# Fitting a minibinder to a YbjN domain

How does a small protein recognize a surface that is partly oily and partly charged? Burying nonpolar groups is generally favorable, but charged groups give up their water only at a cost. Our target, a YbjN domain-containing protein from Betaproteobacteria, presents both kinds across its strands and neighboring loops.

Target sequence: MSLIDIAQACLDDMQLPATRVPNLPVINLPIDSENGKLNMFVHSHEEAHRIFVYTRPQDLLVPIERIGALTEFLTRANYGLPLGNFEIDMNDGEMNFKNSLDIGDGVLTIKMVQTLIVFSLECLNRYLPGIREVVGGTDPKAAIEAIDGPTKVVIK

Starting binder, a helical protein of 89 residues: MTLVENSERKLRRAIAYPFYASHIMAQVIVAIRNSGEDPEEVLQALEDFLEEYVKKAGGAEREQAKKVLAMIREVKNNVDEYMHPENYQ

The predicted pose of the binder on its target:
């Protein structure tokens, strides 16, 4: 069973409406989260034994003048995350939460994929309000403090 | 940025970063599917862009550009399957 087949089985078990992209080792699904609509891509590199989960807001537009501030916000959000990280293309502001696993000579399990997916959704949902505020002009330090302030540091 | 312009930008990344090519192609396909634009017109524009890219590129970059062009041609030649995968299998 291929890595992408295991990922499909995981999504089926989670009752998520996922569609395999024809002839590519990629699954795509929309997700309605509490803080916004997301788009997720699950991608495998079968020969390298790696699996990737990319999650992004569906309708985020980042003005060029806000890319630097958003980059700072995402960098602050990344620090201390146990799994995955945000990434941004500084040329146009396109961003993802990227979560991945190299299984080496091991066996990919549905639970391993579920962990990648669930943490990606939780993390993006947690920071999405701050992402929107920073894109809208809010100072990235203020935006991150509103989410991860002193009491939230304990939850790392 | 138009759908075509954004898709061209992504295809340049698929050429520059072969590891990401399948993921990027999936993004382009889904963007076309969700756009409401005529997929055949968009795919024709992307094929034209890639044909010019291949002419100007050399070495490993050219070989990767040919692979990405082949991927776009596959989608273009099977447009209904890629736009409506729920009707297949």
């Amino acid at each position: 069973m291929s890595l992408i087949d295991i990922a499909q089985a995981c999504l089926d078990d989670m009752q998520l409406p996922a569609t395999r992209v024809p002839n590519l080792p990629v699954i795509n699904l929309p997700i309605d989260s509490e803080n916004g609509k997301l788009n997720m891509f699950v991608h495998s590199h079968e020969e390298a034994h790696r699996i990737f989960v990319y999650t992004r807001p569906q309708d985020l537009l980042v003005p060029i003048e806000r890319i630097g501030a958003l980059t700072e916000f995402l960098t602050r959000a990344n620090y201390g995350l146990p799994l995955g990280n945000f990434e941004i293309d500084m040329n146009d502001g396109e961003m993802n939460f990227k979560n991945s696993l190299d299984i080496g000579d091991g066996v990919l399990t549905i639970k391993m994929v579920q962990t990648l997916i669930v943490f990606s959704l939780e993390c993006l949902n947690r920071y999405l309000p701050g992402i929107r505020e920073v894109v809208g002009g809010t100072d990235p330090k203020a935006a991150i403090e509103a989410i991860d302030g002193p009491t939230k540091v304990v939850i790392k | 940025m138009t759908l075509v312009e954004n898709s061209e930008r992504k295809l340049r990344r698929a050429i520059a970063y072969p590891f990401y090519a399948s993921h990027i192609m999936a993004q382009v396909i889904v963007a076309i599917r969700n756009s409401g634009e005529d997929p055949e017109e968009v795919l024709q524009a992307l094929e034209d862009f890639l044909e010019e890219y291949v002419k100007k590129a050399g070495g490993a970059e050219r070989e990767q550009a040919k692979k990405v062009l082949a991927m776009i041609r596959e989608v273009k030649n099977n447009v209904d399957e890629y736009m409506h995968p729920e009707n297949y299998q």

The binder's helix 1 faces the target's D89, D92 and E94, helix 2 lies across the strands around target F41, and helix 5 meets the loop carrying target P22 and N23. Each candidate is made from the best design so far, the incumbent, and compared with it. All structures and outcomes here are computed rather than measured, so real binding may differ.

## 1. M25K

What happens when a methionine in helix 2 becomes lysine? The modelled interface deteriorates sharply. Binder M25 rests against target L24, and with lysine the binder cannot be placed reliably. The side chains have similar reach, so the likely trouble is a charge at a nonpolar contact. M25 stays.

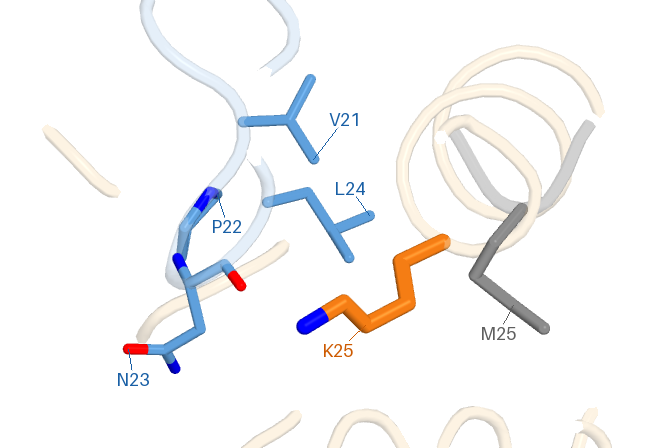
M25K laid onto the earlier pose, with the old side chain gray, the new one orange and target V21, P22, N23 and L24 blue. Dashes in these pictures mark polar contacts in a single prediction; the text goes by what most predictions agree on, which may be fewer bonds.

## 2. R13I

Can isoleucine stand in for an arginine in helix 1? It is predicted to diminish binding. Binder R13 forms salt bridges with target D89 and E94, whereas the candidate finds no dependable pose. Isoleucine presumably leaves those acids without a positive partner, and the incumbent holds.

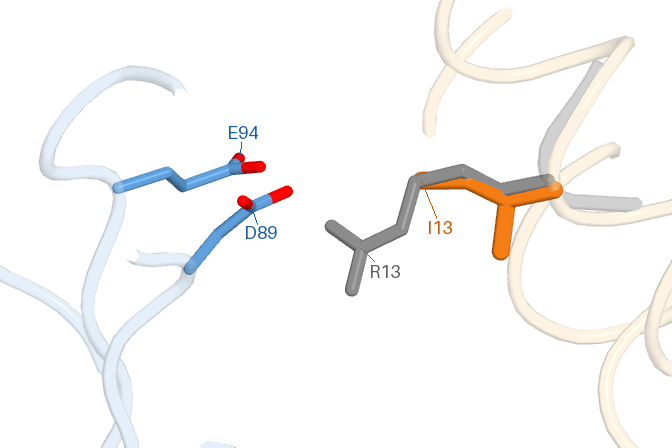
R13I beside target D89 and E94.

## 3. A26F

Suppose an alanine in helix 2 grows into phenylalanine: what follows? A large predicted loss. Binder A26 nestles among target V21, V26 and F41, and the enlarged version yields no convincing complex. A space that suits a methyl group probably cannot take a ring, however nonpolar. Alanine remains.

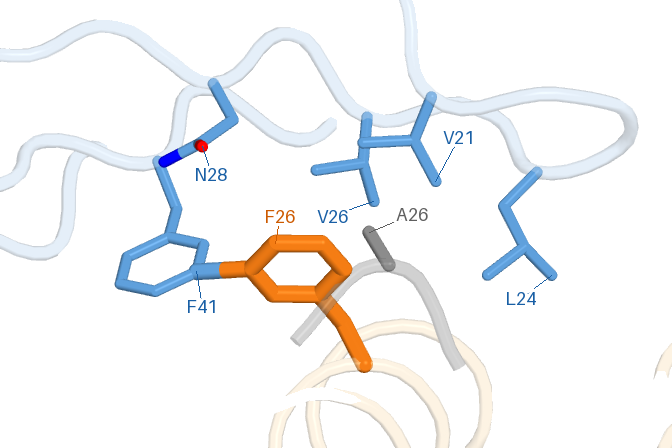
A26F among target V21, L24, V26, N28 and F41.

## 4. F19K

How does lysine fare in place of a phenylalanine in helix 2? It is predicted to be very harmful, and is dropped. Binder F19 touches target H45 and F52; with lysine, the binder's placement becomes uncertain. The new charge may be unwelcome near target R50, so we cannot conclude that the ring itself is needed.

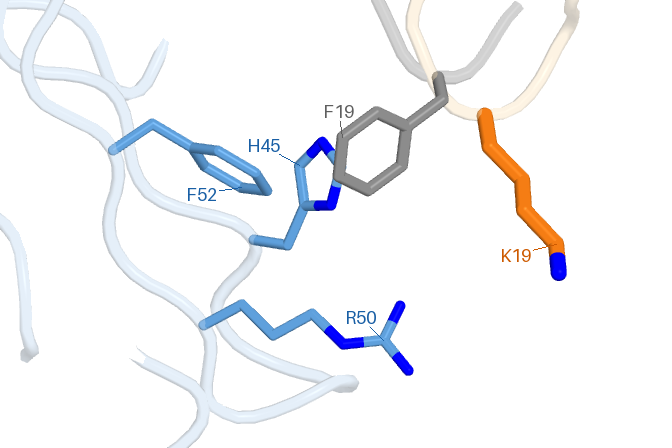
F19K near target H45, R50 and F52.

## 5. R13K

Does it matter which positive residue occupies position 13? Yes: lysine is predicted to boost binding. It keeps arginine's salt bridges to target D89 and E94 and also pairs with D92, suggesting that its compact charged tip fits this acidic cluster better. Elsewhere, binder Y20 gains a hydrogen bond to target E87, while binder S22 and E74 let go of target P25 and N23. This candidate becomes the incumbent.

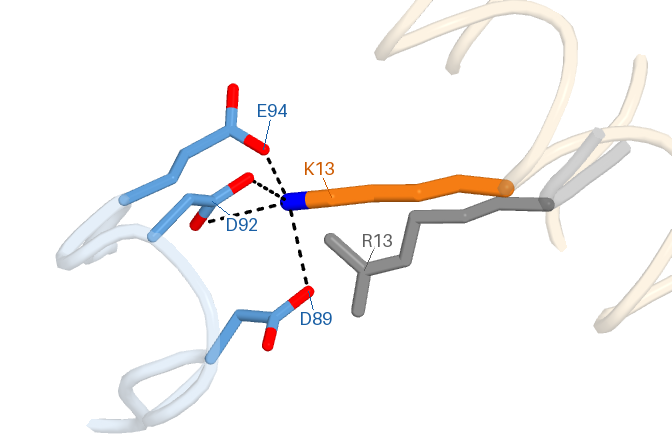
R13K with target D89, D92 and E94.

## 6. Q27F, R33S and Y82T

What if Q27F and R33S in helix 2 arrive with Y82T in helix 5? The modelled interface deteriorates badly, and none is kept. In the incumbent, Q27 touches target F41 and hydrogen-bonds to R56, while binder Y82 lies against target P22 and hydrogen-bonds to N23. Binder R33 only grazes the target. The candidate has no trustworthy pose; losing those hydrogen bonds may contribute, but no single substitution can be blamed.

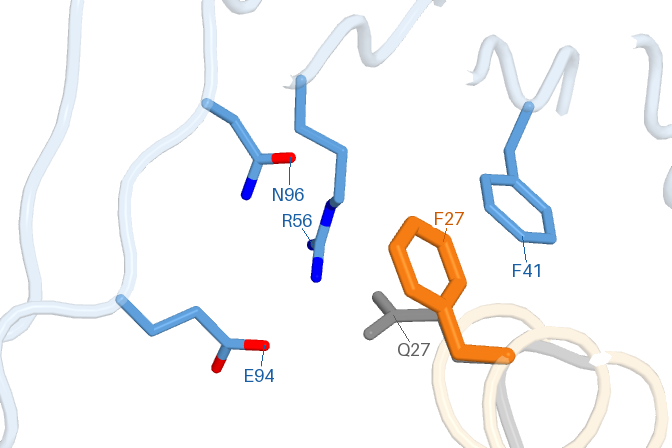
Q27F laid onto the earlier pose, near target F41, R56, E94 and N96.

## 7. Y20R

What comes of exchanging a tyrosine in helix 2 for arginine? A predicted gain, which is carried forward. Binder Y20 leans on target Y54 and hydrogen-bonds to E87; arginine replaces these contacts with a salt bridge to E87. Pairing the charges appears to outweigh the lost ring contact and the looser fit of binder K13 against target D89.

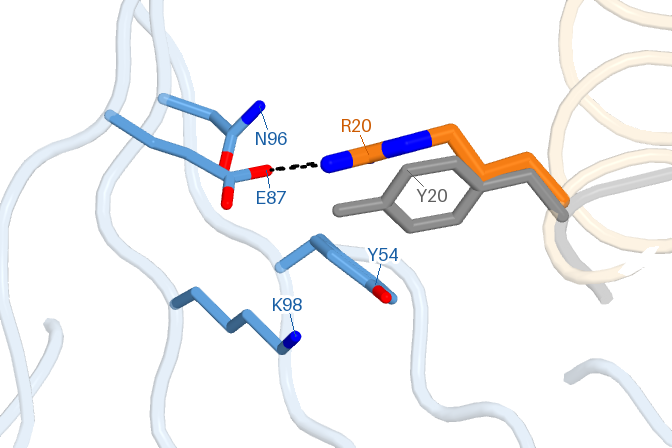
Y20R beside target Y54, E87, N96 and K98.

## 8. R20K

Would lysine behave differently at that same position? The swap is predicted to be harmless, with no advantage. Either residue forms the salt bridge to target E87, so charge seems to count for more than shape here. The incumbent keeps R20.

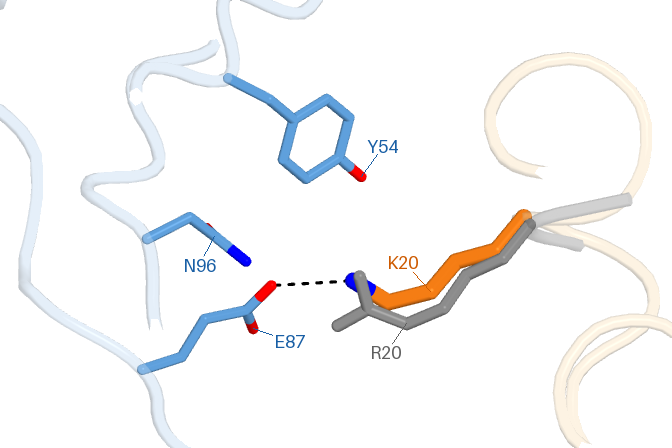
R20K beside target Y54, E87 and N96.

## 9. F19G

And if position 19 has no side chain at all? The modelled interface is essentially unchanged. The incumbent's F19 lies against target H45, whereas glycine makes a backbone hydrogen bond to it, and binder R20 settles against target Y54. The ring looks dispensable, which points to lysine itself as the problem in F19K. With nothing gained, F19 stays.

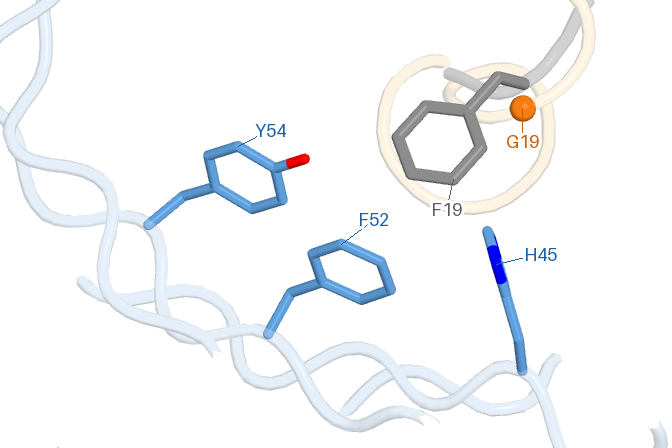
F19G near target H45, F52 and Y54.

## 10. H23L

How does leucine compare with histidine in the middle of the same helix? The modelled interface improves, and L23 joins the incumbent. Both residues sit against target F41, H43 and Y54. Elsewhere, binder R9, A26 and Q27 lose interactions with target E94, F41 and R56, respectively, so the contacts alone do not explain the gain. Plausibly, leucine is easier to bury among aromatic rings than polar histidine.

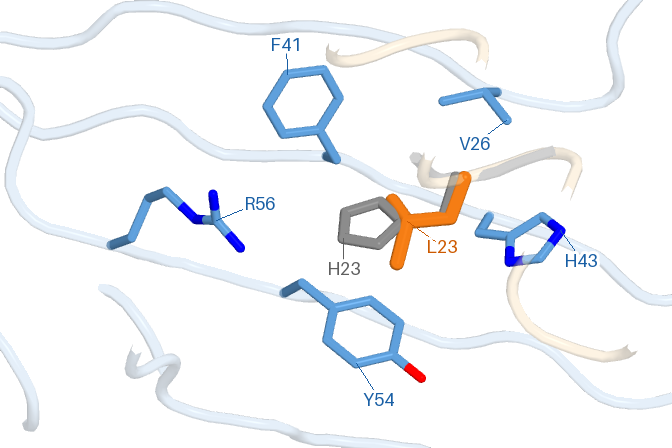
H23L among target V26, F41, H43, Y54 and R56.

## 11. S22V

What does valine do in place of a serine in helix 2? It is predicted to be neutral, so serine remains. Binder S22 touches target H43, and valine also reaches L24 and P25. Other contacts come and go, with binder L23 slipping off target H43, and these shifts may cancel the added packing.

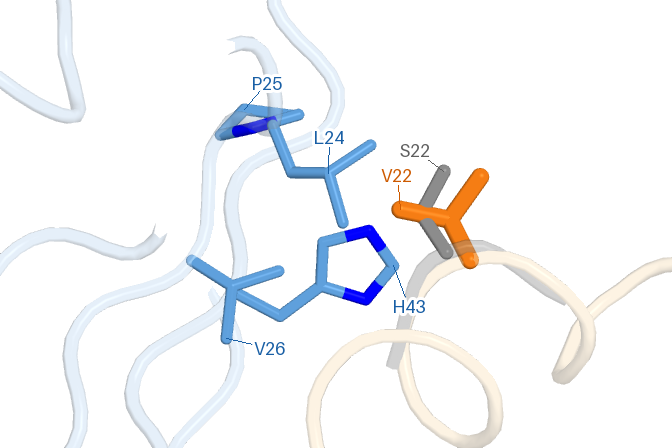
S22V near target L24, P25, V26 and H43.

## 12. S22E

Does a negative charge there change the answer? Predicted binding again stays level. Glutamate extends beyond serine's reach to target L24 and P25 and adds a hydrogen bond to H43. The cost of stripping water from a carboxylate may offset those contacts. The incumbent stands.

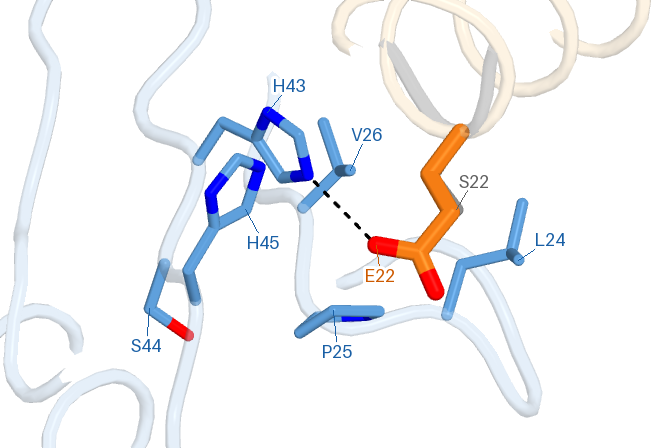
S22E near target L24, P25, H43 and H45.

## 13. F19Q, S22D and Q27M

What happens when F19Q, S22D and Q27M alter helix 2 together? The combination is predicted to be helpful, and all three are carried forward. Binder Q19 keeps the backbone hydrogen bond to target H45 and also rests against it. Binder D22 trades serine's contact with target H43 for L24 and P25. Binder M27 retains glutamine's contact with target F41 and lies along R56, while binder K13 closes up on target D89 again. Broader packing may explain the gain, but we cannot assign it to one substitution.

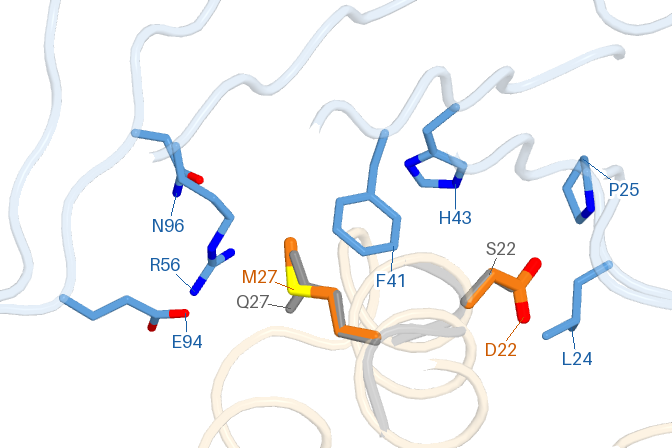
S22D and Q27M with target L24, P25, F41, H43 and R56.

## 14. M27E

Suppose the new methionine becomes glutamate: what then? There is neither a predicted gain nor a loss. Glutamate still touches target F41 and replaces packing against R56 with a salt bridge, but it also comes close to target E94. Attraction and repulsion may roughly balance. M27 is retained.

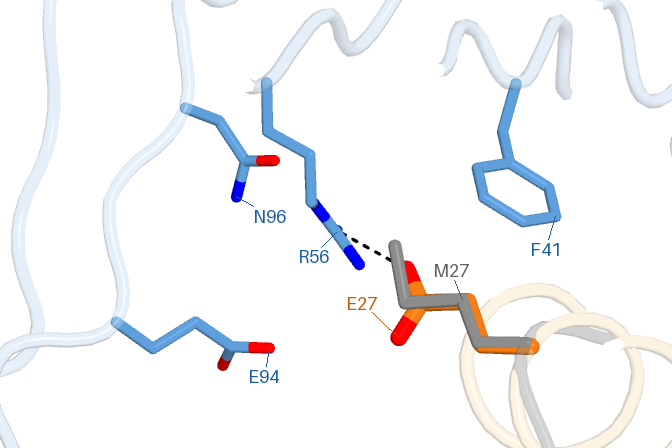
M27E beside target F41, R56, E94 and N96.

## 15. R33Y, E74Q and Y82W

How do R33Y, E74Q and Y82W, in helices 2, 4 and 5, fare as a set? They are predicted to diminish binding and are set aside. Binder position 33 goes from a faint contact to no steady one, and 74 remains marginal. Tryptophan spreads over target V21 through L24 but lacks tyrosine's hydrogen bond to N23. Binder E81 and P85 come away from target P22, and binder K13 loosens against target D89. A disturbed fit at the loop is a plausible cause, though the substitutions are not separated.

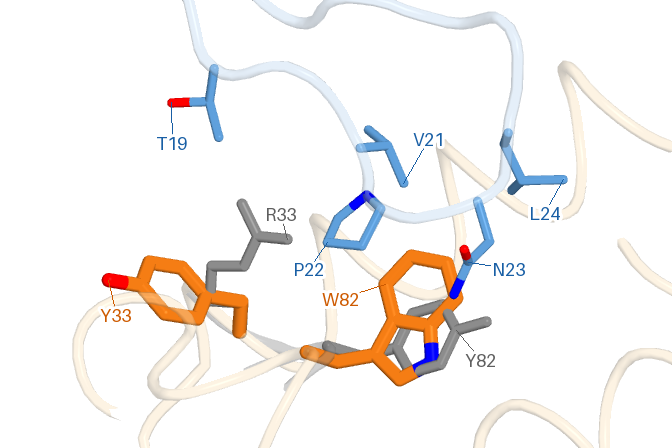
Y82W and R33Y with target T19, V21, P22, N23 and L24.

## 16. R9Y, R33Y and Y82H

What about R9Y in helix 1, combined with R33Y and Y82H? The predicted loss is large, and the incumbent holds. Binder Y9 still touches target D92, but a hydrogen bond replaces arginine's salt bridge, and binder K10 loses its bridge to target E94. Neither Y33 nor H82 holds steadily to the target, so Y82's contacts with the loop vanish. Binder E74 and N78 pick up target N23, while binder K13 and Q19 give up interactions. Weakening both the acidic patch and the loop contacts may explain the result, with each substitution's share unknown.

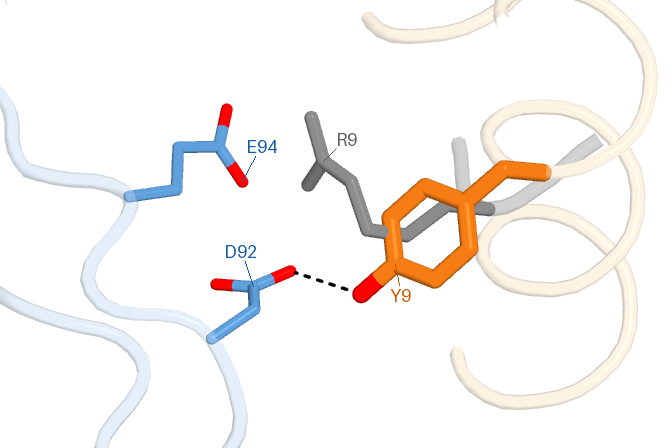
R9Y beside target D92 and E94.

## 17. E74D

Does shortening a glutamate in helix 4 to aspartate make a difference? It is predicted to be harmless. Both acids merely brush target N23, which probably explains the indifference, even though binder K13 sits less snugly on target D89. E74 stays.

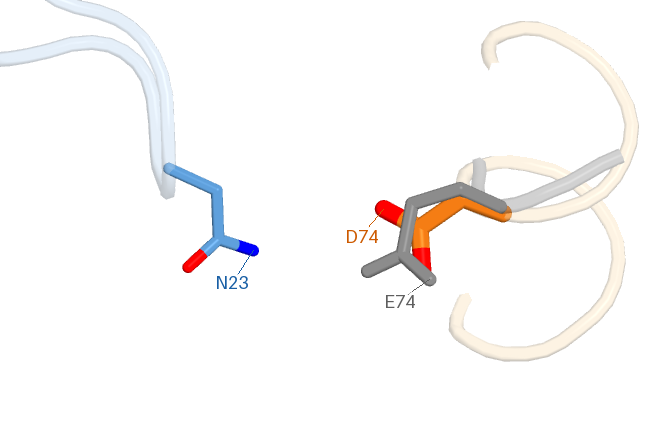
E74D near target N23.

## 18. Q19F

What if phenylalanine returns to position 19? The modelled interface holds about steady, and Q19 remains. The backbone hydrogen bond to target H45 survives, although glutamine's packing there is lost, as is that of binder K13 on target D89. This suggests that the gain in candidate 13 owes more to S22D, Q27M or both than to F19Q.

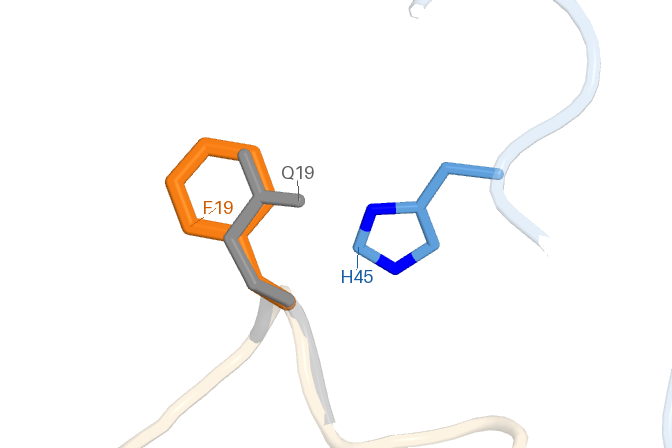
Q19F beside target H45.

## What does this target want from a binder?

The best design overall is candidate 13. It carries R13K, F19Q, Y20R, S22D, H23L and Q27M, a large predicted gain over the start, and its interface is modelled with confidence.

Final sequence: MTLVENSERKLRKAIAYPQRADLIMAMVIVAIRNSGEDPEEVLQALEDFLEEYVKKAGGAEREQAKKVLAMIREVKNNVDEYMHPENYQ

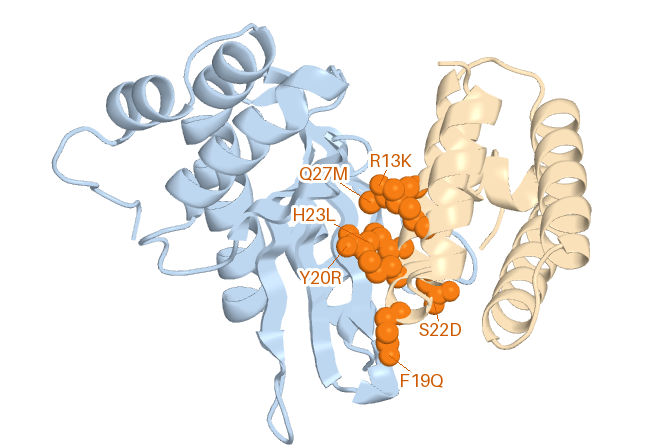
The whole final complex, with the target pale blue, the binder pale orange and side chains that differ from the start as orange spheres.

The predictions favor positive side chains facing the target's acids. Binder R9, K10 and K13 serve the cluster of target D89, D92 and E94, with lysine preferred at 13. At binder position 20, either arginine or lysine suits target E87.

In the center, they favor nonpolar side chains of matching size: leucine at 23 against target F41, H43 and Y54, methionine at 25 against target L24, and a small alanine at 26 beside target V21 and V26. At the target's P22 and N23 loop, they favor keeping binder Y82, which both packs and hydrogen-bonds, although that evidence comes only from combined substitutions.

Binder positions 19, 22 and 74 allow more freedom, and 27 accepts methionine or glutamate. The choices to avoid, by these predictions, are lysine at 19 or 25, a bulky ring at 26, and giving up the positive charge at 13.